# Side-chain changes in a nanobody modelled against a PPC domain protein

Target, a PPC domain-containing protein from Alcaligenaceae: MTDKIECGRVGRIVTARLMCNDDLVTGIEDACVKYGINRAFVKSGLGSLFRTSLMQNEGAHAKTIEVSGFAVEVLSLNGEIELAPATQTPVARLYGIVADNQGTVFAGRFVKSEAPVCVTVEVVIQEWIASDERYG

Starting nanobody: QVQLQESGGGLVQPGGSLRLSCAASGSTSDILLMGWYRQVPGKERELVATILSDDNYYFADSARGRFTISRGNAKNTVYLQMNNLKPEDTAVYYCWSALWWNLFTATWGQGTQVTVSS

Modelled complex:
Amino acid sequence: MTDKIECGRVGRIVTARLMCNDDLVTGIEDACVKYGINRAFVKSGLGSLFRTSLMQNEGAHAKTIEVSGFAVEVLSLNGEIELAPATQTPVARLYGIVADNQGTVFAGRFVKSEAPVCVTVEVVIQEWIASDERYG
Amino acid sequence: QVQLQESGGGLVQPGGSLRLSCAASGSTSDILLMGWYRQVPGKERELVATILSDDNYYFADSARGRFTISRGNAKNTVYLQMNNLKPEDTAVYYCWSALWWNLFTATWGQGTQVTVSS
């Protein structure tokens, strides 16, 4: 595995408000499509979901947990946006921390199409413009 | 303080329909969420549907397409229309509500039994 250090700059900063029944993951990807953002970091997110599935990666087997409640509070959200080679569309890998209605905290990777927004989720997306000239 | 009273449960044949009602009384102006959970004996309560004060709604996968949720004219009553009922829909159905300033705590109704059997 090649270790990399990449320098770059912040491009656009996009704030997005995901609305009731938007999916957290596809909603962020759709915002990136709308603004032509192909490489980015998700820097924050706050809000509520009706439920979510979180994948907790361990070795060869991922473990998926289901979190539900009257609303599931998003306490932490971060991740990366990169173009998928096959589709040439932005794909989000999102990780975070949520709390259920009993205050129990869960962490993991948000599963696509399994995180419907309850009221809203406010998200900050920060475009990354690499200055590394190593093209493949 | 909010009180919830469910009604409309009962026995129905597979493929049949039932309409559940949940009437909220008391300090209802702060309600943001209302909806339905269900519980099969020996299992945890499972979300069925949620309706927001602006009438946006959400359904769990098991209910999507067969159930509808709506609010009455007075806005203090929520209905769950259940169509094409299956034996696996048999459960106690609980109405619940949550206030906009506290989504960690719900008020629950006493529950109404729905039984789907031939």

The site comprised target loops bearing Cys20, Asn21, Phe50, Arg51, Phe70, Pro116 and Cys118, together with strand residues such as Glu73 and Asp100. All structures and outcomes described here were computed rather than measured. Numbering is sequential along each chain and follows no antibody scheme. Every change was made in the binder, and each mutant was built from and compared with the best design so far, termed the incumbent.

## Tyr57Phe/Tyr58His/Ala106Leu

In CDR2, the Tyr57 backbone hydrogen-bonded to target Asn21, while Tyr58 lay against target Phe50 and Pro116 and hydrogen-bonded to Arg51. Ala106, in CDR3, touched target Phe70. Together, the changes sharply reduced predicted binding. The mutant could not be placed reliably, and no single change could be blamed.

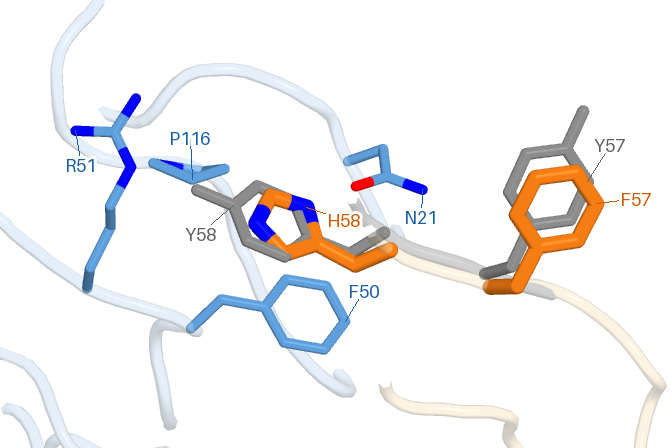
Tyr58His and Tyr57Phe near target Asn21, Phe50, Arg51 and Pro116, with old side chains gray, new ones orange and target residues blue. Each close-up shows one of several predicted models, with close polar atoms joined by dashes; the text goes by what most predictions agree on, which may be fewer bonds.

## Leu52Ile

Leu52, in CDR2, rested on target Cys20 and Phe50. Per the model, isoleucine probably enhanced recognition of the target, and this mutant became the incumbent. Ile52 met target Cys118 and Val119 instead, while binder Phe104 gained target Ala99 and binder Leu103 drew away from target Ala71. Branching nearer the backbone may have fitted the same hydrophobic volume to a more suitable patch.

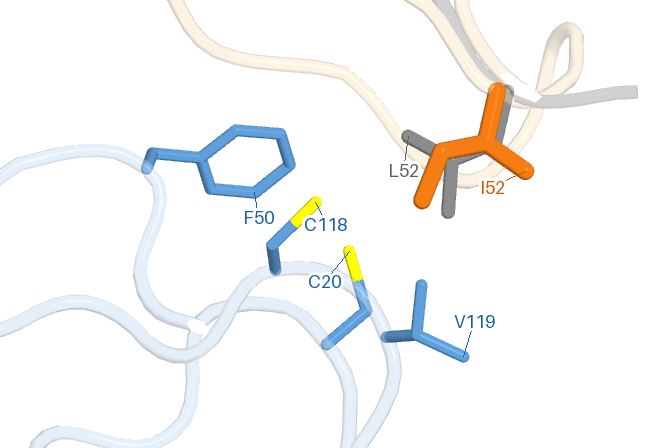
Leu52Ile with target Cys20, Phe50, Cys118 and Val119.

## Phe104Arg

Phe104, in CDR3, lay across target Glu73, Ala99 and Gly103. Computationally, the arginine mutant bound less favorably than the incumbent. Arg104 formed a salt bridge with target Glu73 but gave up the other partners, and binder Leu103 regained target Ala71. The ion pair apparently did not repay the loss of the ring's broad packing.

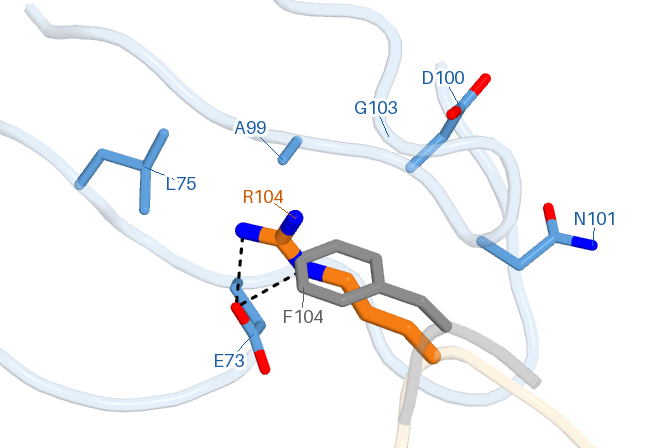
Phe104Arg with target Glu73, Ala99, Asp100, Asn101 and Gly103.

## Ala106Ile

The methyl group of Ala106 sat against target Phe70. According to the prediction, the isoleucine mutant bound worse than the incumbent. Ile106 kept that contact, and binder Leu32 gained target Val119, so the contacts did not explain the decline. Crowding beside the aromatic ring was one possibility.

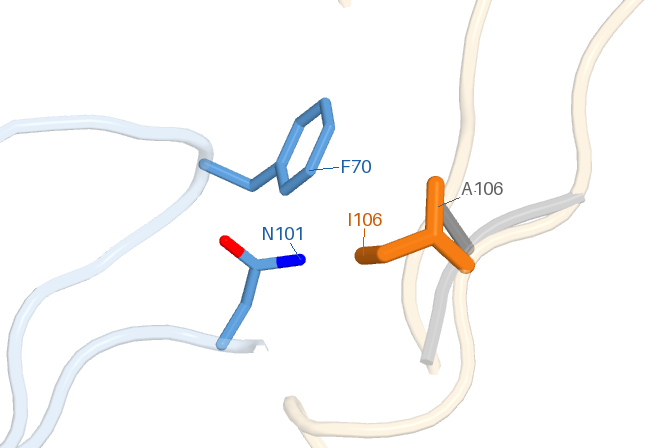
Ala106Ile with target Phe70 and Asn101.

## Leu33Phe/Ile52Leu/Phe104Arg

Leu33, in CDR1, touched target Cys118, Ile52 touched target Cys118 and Val119, and Phe104 covered target Glu73, Ala99 and Gly103. If tested, this mutant would be expected to fall far behind the incumbent. No credible complex emerged. Leu52 and Arg104 had each been the poorer option separately, so the effect of Phe33 remained unknown.

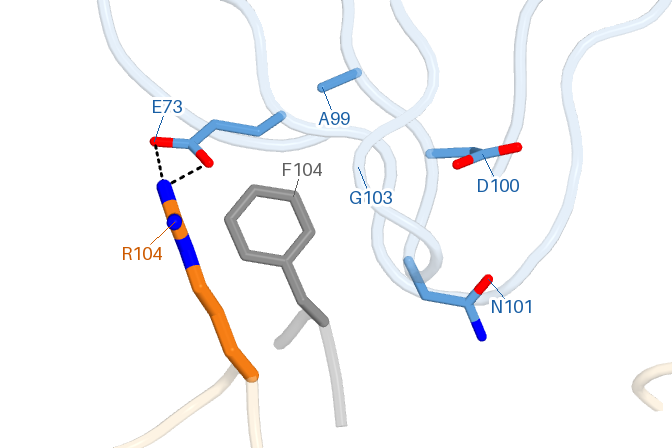
Phe104Arg with target Glu73, Ala99, Asp100, Asn101 and Gly103.

## Ile52Tyr/Tyr58Arg/Phe104Thr

Ile52 contacted target Cys118 and Val119, Tyr58 target Phe50, Arg51 and Pro116, and Phe104 the patch around target Glu73. These changes left predicted binding about the same, and the incumbent was retained.

The binder nevertheless shifted. Tyr52 lay against target Met19, Cys20 and Thr120 and hydrogen-bonded to the backbones of Cys20 and Val119. Arg58 touched target Met19 and formed a salt bridge with Asp22. Thr104 touched target Glu73 and made a backbone-to-backbone hydrogen bond with Ala71. Binder Leu33 moved from target Cys118 to Val119, and binder Tyr37 replaced Thr50 against target Phe50. New polar bonds seemed to offset the lost packing in this alternative arrangement.

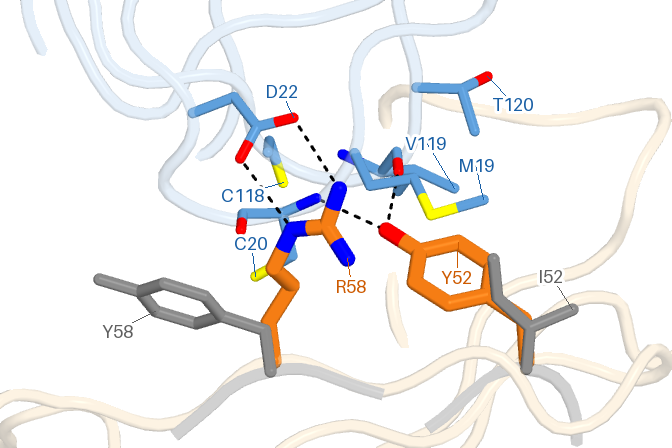
Ile52Tyr and Tyr58Arg with target Met19, Cys20, Asp22, Cys118, Val119 and Thr120, the earlier binder superposed on the mutant's pose.

## Tyr58Ser

The Tyr58 ring was seated against target Phe50, Arg51 and Pro116. Per the model, serine probably impaired recognition severely. No dependable binding mode was found. Serine was presumably too short to span these residues, suggesting that the position needed a large side chain.

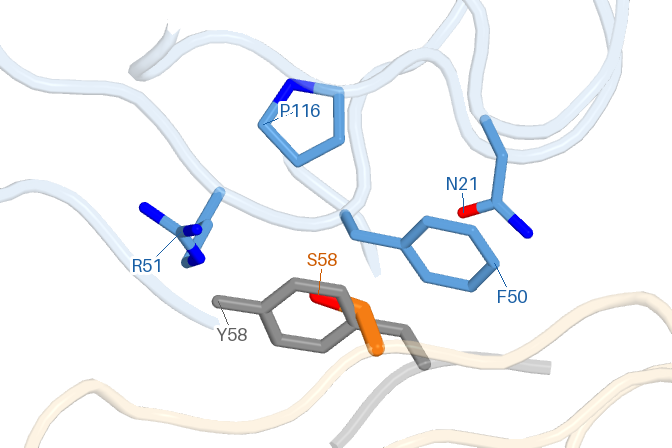
Tyr58Ser with target Asn21, Phe50, Arg51 and Pro116.

## Leu103Arg

Binder Leu103, in CDR3, only grazed target Phe70, Ala71 and Glu73. The computed binding of the arginine mutant compared unfavorably with that of the incumbent. Arg103 formed a salt bridge with target Glu73, which, as at position 104, brought no net benefit. The cost of desolvating the charges and ordering a flexible side chain may have outweighed the attraction.

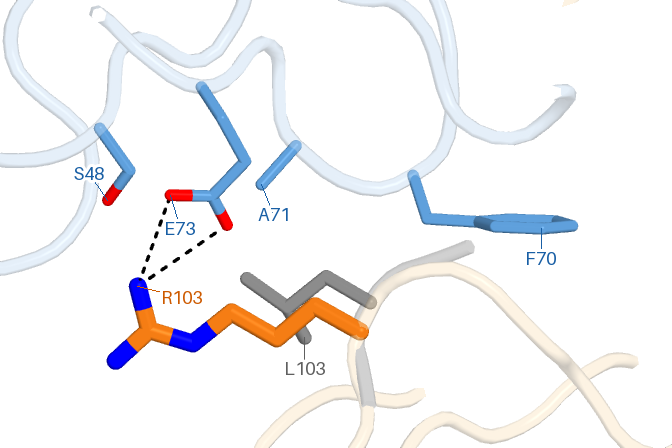
Leu103Arg with target Ser48, Phe70, Ala71 and Glu73.

## Asn56Arg/Ala98Val/Thr105Val

Asn56, in CDR2, touched target Cys20, whereas Ala98 and Thr105, in CDR3, made only glancing contact with target Phe70. The mutant was predicted to bind better than the incumbent and replaced it, carrying all three changes forward with Ile52. Arg56 still touched target Cys20, Val98 now pressed against Phe70, and Val105 remained peripheral. Fuller hydrophobic coverage of that ring was a plausible reason, although no change was isolated.

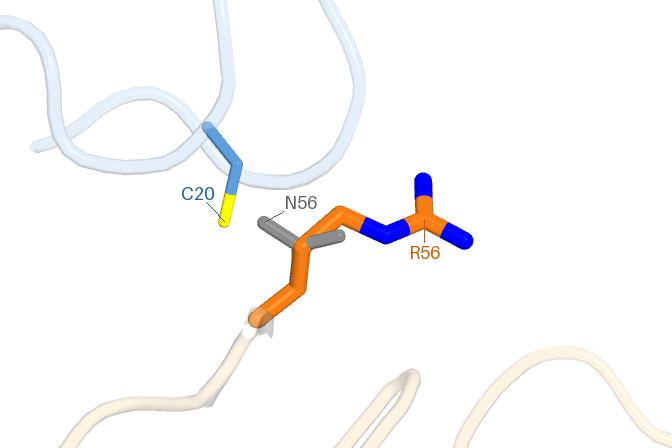
Asn56Arg with target Cys20.

## Tyr57Val

Tyr57 engaged target Asn21 through a backbone hydrogen bond. In a test, the valine mutant would be expected to trail the incumbent by a wide margin. The bond survived, but binder Ile52 slipped from target Cys118 to Cys20, binder Tyr58 lost target Arg51, and binder Phe104 lost target Glu73. The tyrosine may therefore have supported the shape of CDR2, and through it the seating of the whole binder.

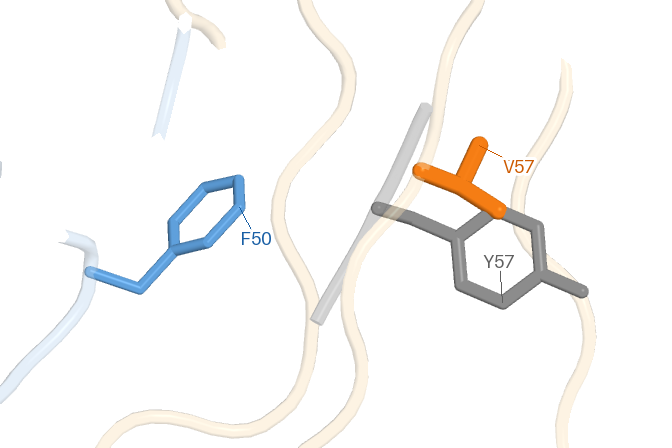
Tyr57Val with target Phe50.

## Arg56Phe/Leu103Tyr/Ala106Met

Arg56 lay against target Cys20, Leu103 against target Glu73, and Ala106 against target Phe70. In this binder, the combination greatly weakened predicted binding. The mutant's position on the target was unresolved. Excess bulk at 106 would agree with Ala106Ile, but either new aromatic residue could also have contributed.

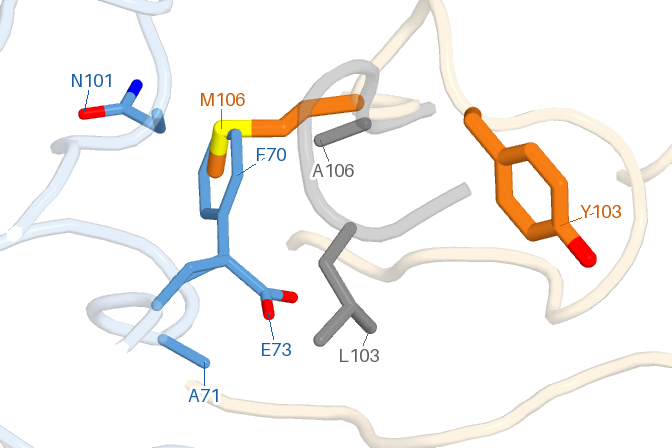
Leu103Tyr and Ala106Met with target Phe70, Ala71, Glu73 and Asn101, the mutant superposed on the earlier design's pose.

## Tyr58Phe

Tyr58 still rested on target Phe50, Arg51 and Pro116. Per the model, removing its hydroxyl probably left recognition intact, and the incumbent was kept. Phe58 made the same contacts. Taken with Tyr58Ser, this suggested that the ring did the work in this pose and the hydroxyl was dispensable.

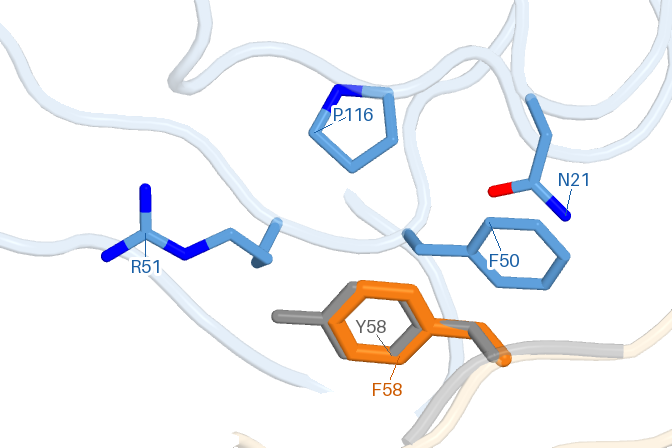
Tyr58Phe with target Asn21, Phe50, Arg51 and Pro116.

## Thr50Ser/Tyr57Phe/Tyr58His

Binder Thr50, in CDR2, touched target Phe50, the Tyr57 backbone bonded to target Asn21, and Tyr58 met target Phe50, Arg51 and Pro116. Computationally, the mutant bound far less favorably than the incumbent. Ser50 and Phe57 preserved their contacts, whereas His58 lost target Arg51. The smaller, more polar imidazole may have replaced the six-membered ring poorly, but both His58 mutants also carried Phe57, so their effects could not be separated.

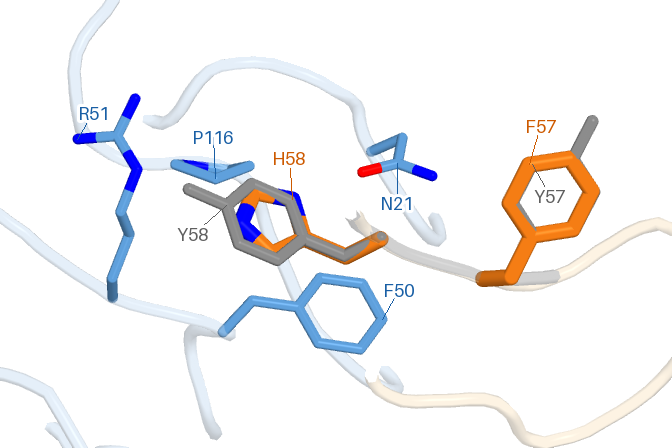
Tyr58His and Tyr57Phe with target Asn21, Phe50, Arg51 and Pro116.

## Leu33Gln/Val98Arg/Phe104Asp

Leu33 touched target Cys118 and Val98 target Phe70, while Phe104 now spanned target Glu73, Ala99, Asp100, Asn101 and Gly103. According to the prediction, the mutant bound much worse than the incumbent. It had no convincing placement. Each change put a polar or charged group at a hydrophobic side chain's contact, and Asp104 may also have been repelled by target Glu73 and Asp100.

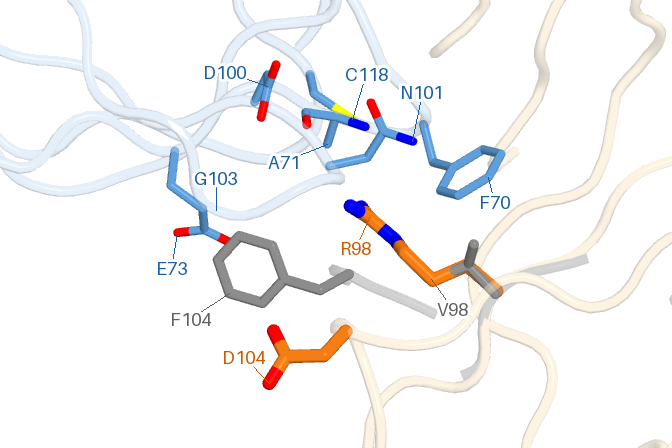
Phe104Asp and Val98Arg with target Phe70, Ala71, Glu73, Asp100, Asn101, Gly103 and Cys118, the mutant superposed on the earlier design's pose.

## Ile52Leu/Tyr57Thr/Val98Ala

Ile52 contacted target Cys118 and Val119, the Tyr57 backbone target Asn21, and Val98 target Phe70. If tested, the mutant would be expected to finish well behind the incumbent. The prediction settled on no trustworthy complex. Leu52 and Ala98 merely restored starting residues, which cast suspicion on Thr57, β-branched like the unfavorable Val57, although the reversions could have added to the loss.

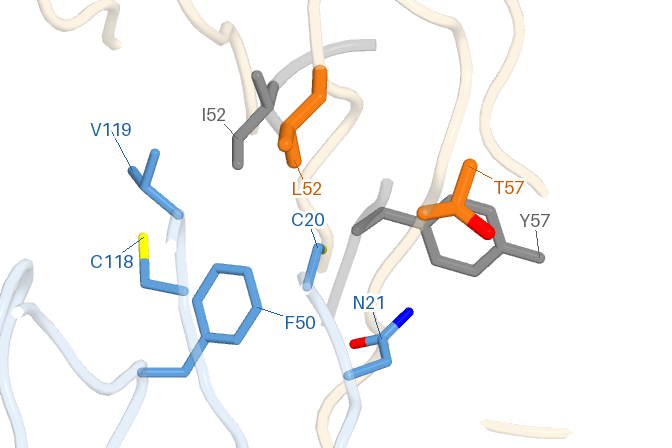
Ile52Leu and Tyr57Thr with target Cys20, Asn21, Phe50, Cys118 and Val119.

## Leu33Phe/Val105Glu/Ala106Thr

Leu33 lay against target Cys118, Val105 brushed target Phe70, and Ala106 sat on the same ring. These changes markedly reduced predicted binding. The mutant's orientation was too uncertain for contacts to be assigned. Added bulk at 33 or 106, or a carboxylate near the target's aromatic and acidic residues, were possible causes.

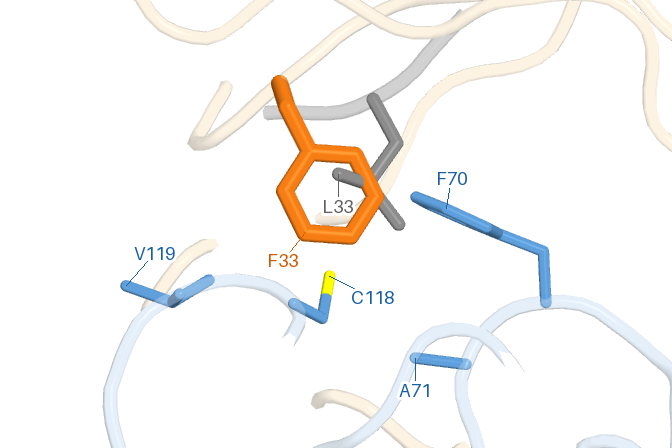
Leu33Phe with target Phe70, Ala71, Cys118 and Val119.

## The resulting design and the target's preferences

The best design overall carried Leu52Ile/Asn56Arg/Ala98Val/Thr105Val. It was predicted to bind far better than the starting nanobody, with moderate confidence in the modelled interface.

Final sequence: QVQLQESGGGLVQPGGSLRLSCAASGSTSDILLMGWYRQVPGKERELVATIISDDRYYFADSARGRFTISRGNAKNTVYLQMNNLKPEDTAVYYCWSVLWWNLFVATWGQGTQVTVSS

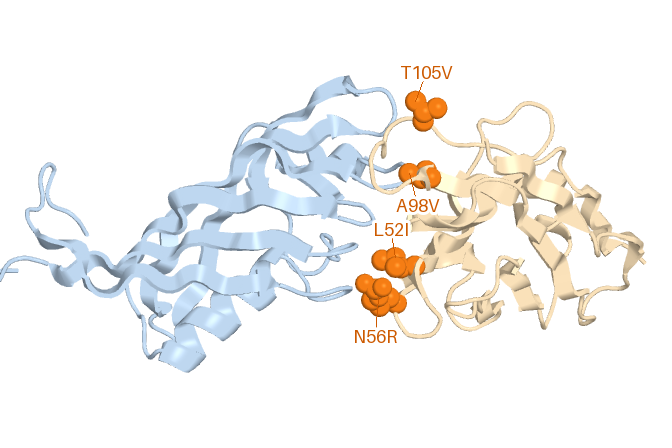
The whole final complex, with the target pale blue, the binder pale orange and side chains that differ from the start as orange spheres.

The predictions favored an interface built mainly on packing. Target Phe70 was surrounded by binder Tyr37, Trp96, Val98, Ala106 and Trp108, with valine part of a beneficial combination at 98 and alanine preferred to isoleucine at 106. Target Cys118 and Val119 suited aliphatic side chains, with Ile52 preferred to leucine and Leu33 alongside it. Target Phe50, Arg51 and Pro116 called for a six-membered ring at binder position 58, either tyrosine or phenylalanine. Tyrosine was also favored at 57, although its direct contact was through the backbone, and Phe104 suited the patch from target Glu73 to Ala99 and Gly103. Arg58 and Thr104 were tolerated together with Tyr52 in a shifted pose, without predicted gain.

The predictions argued against a small side chain at 58, β-branched residues at 57 and added bulk at 106. They also disfavored arginine at binder positions 103 and 104, where a salt bridge to target Glu73 formed but the hydrophobic residue fared better.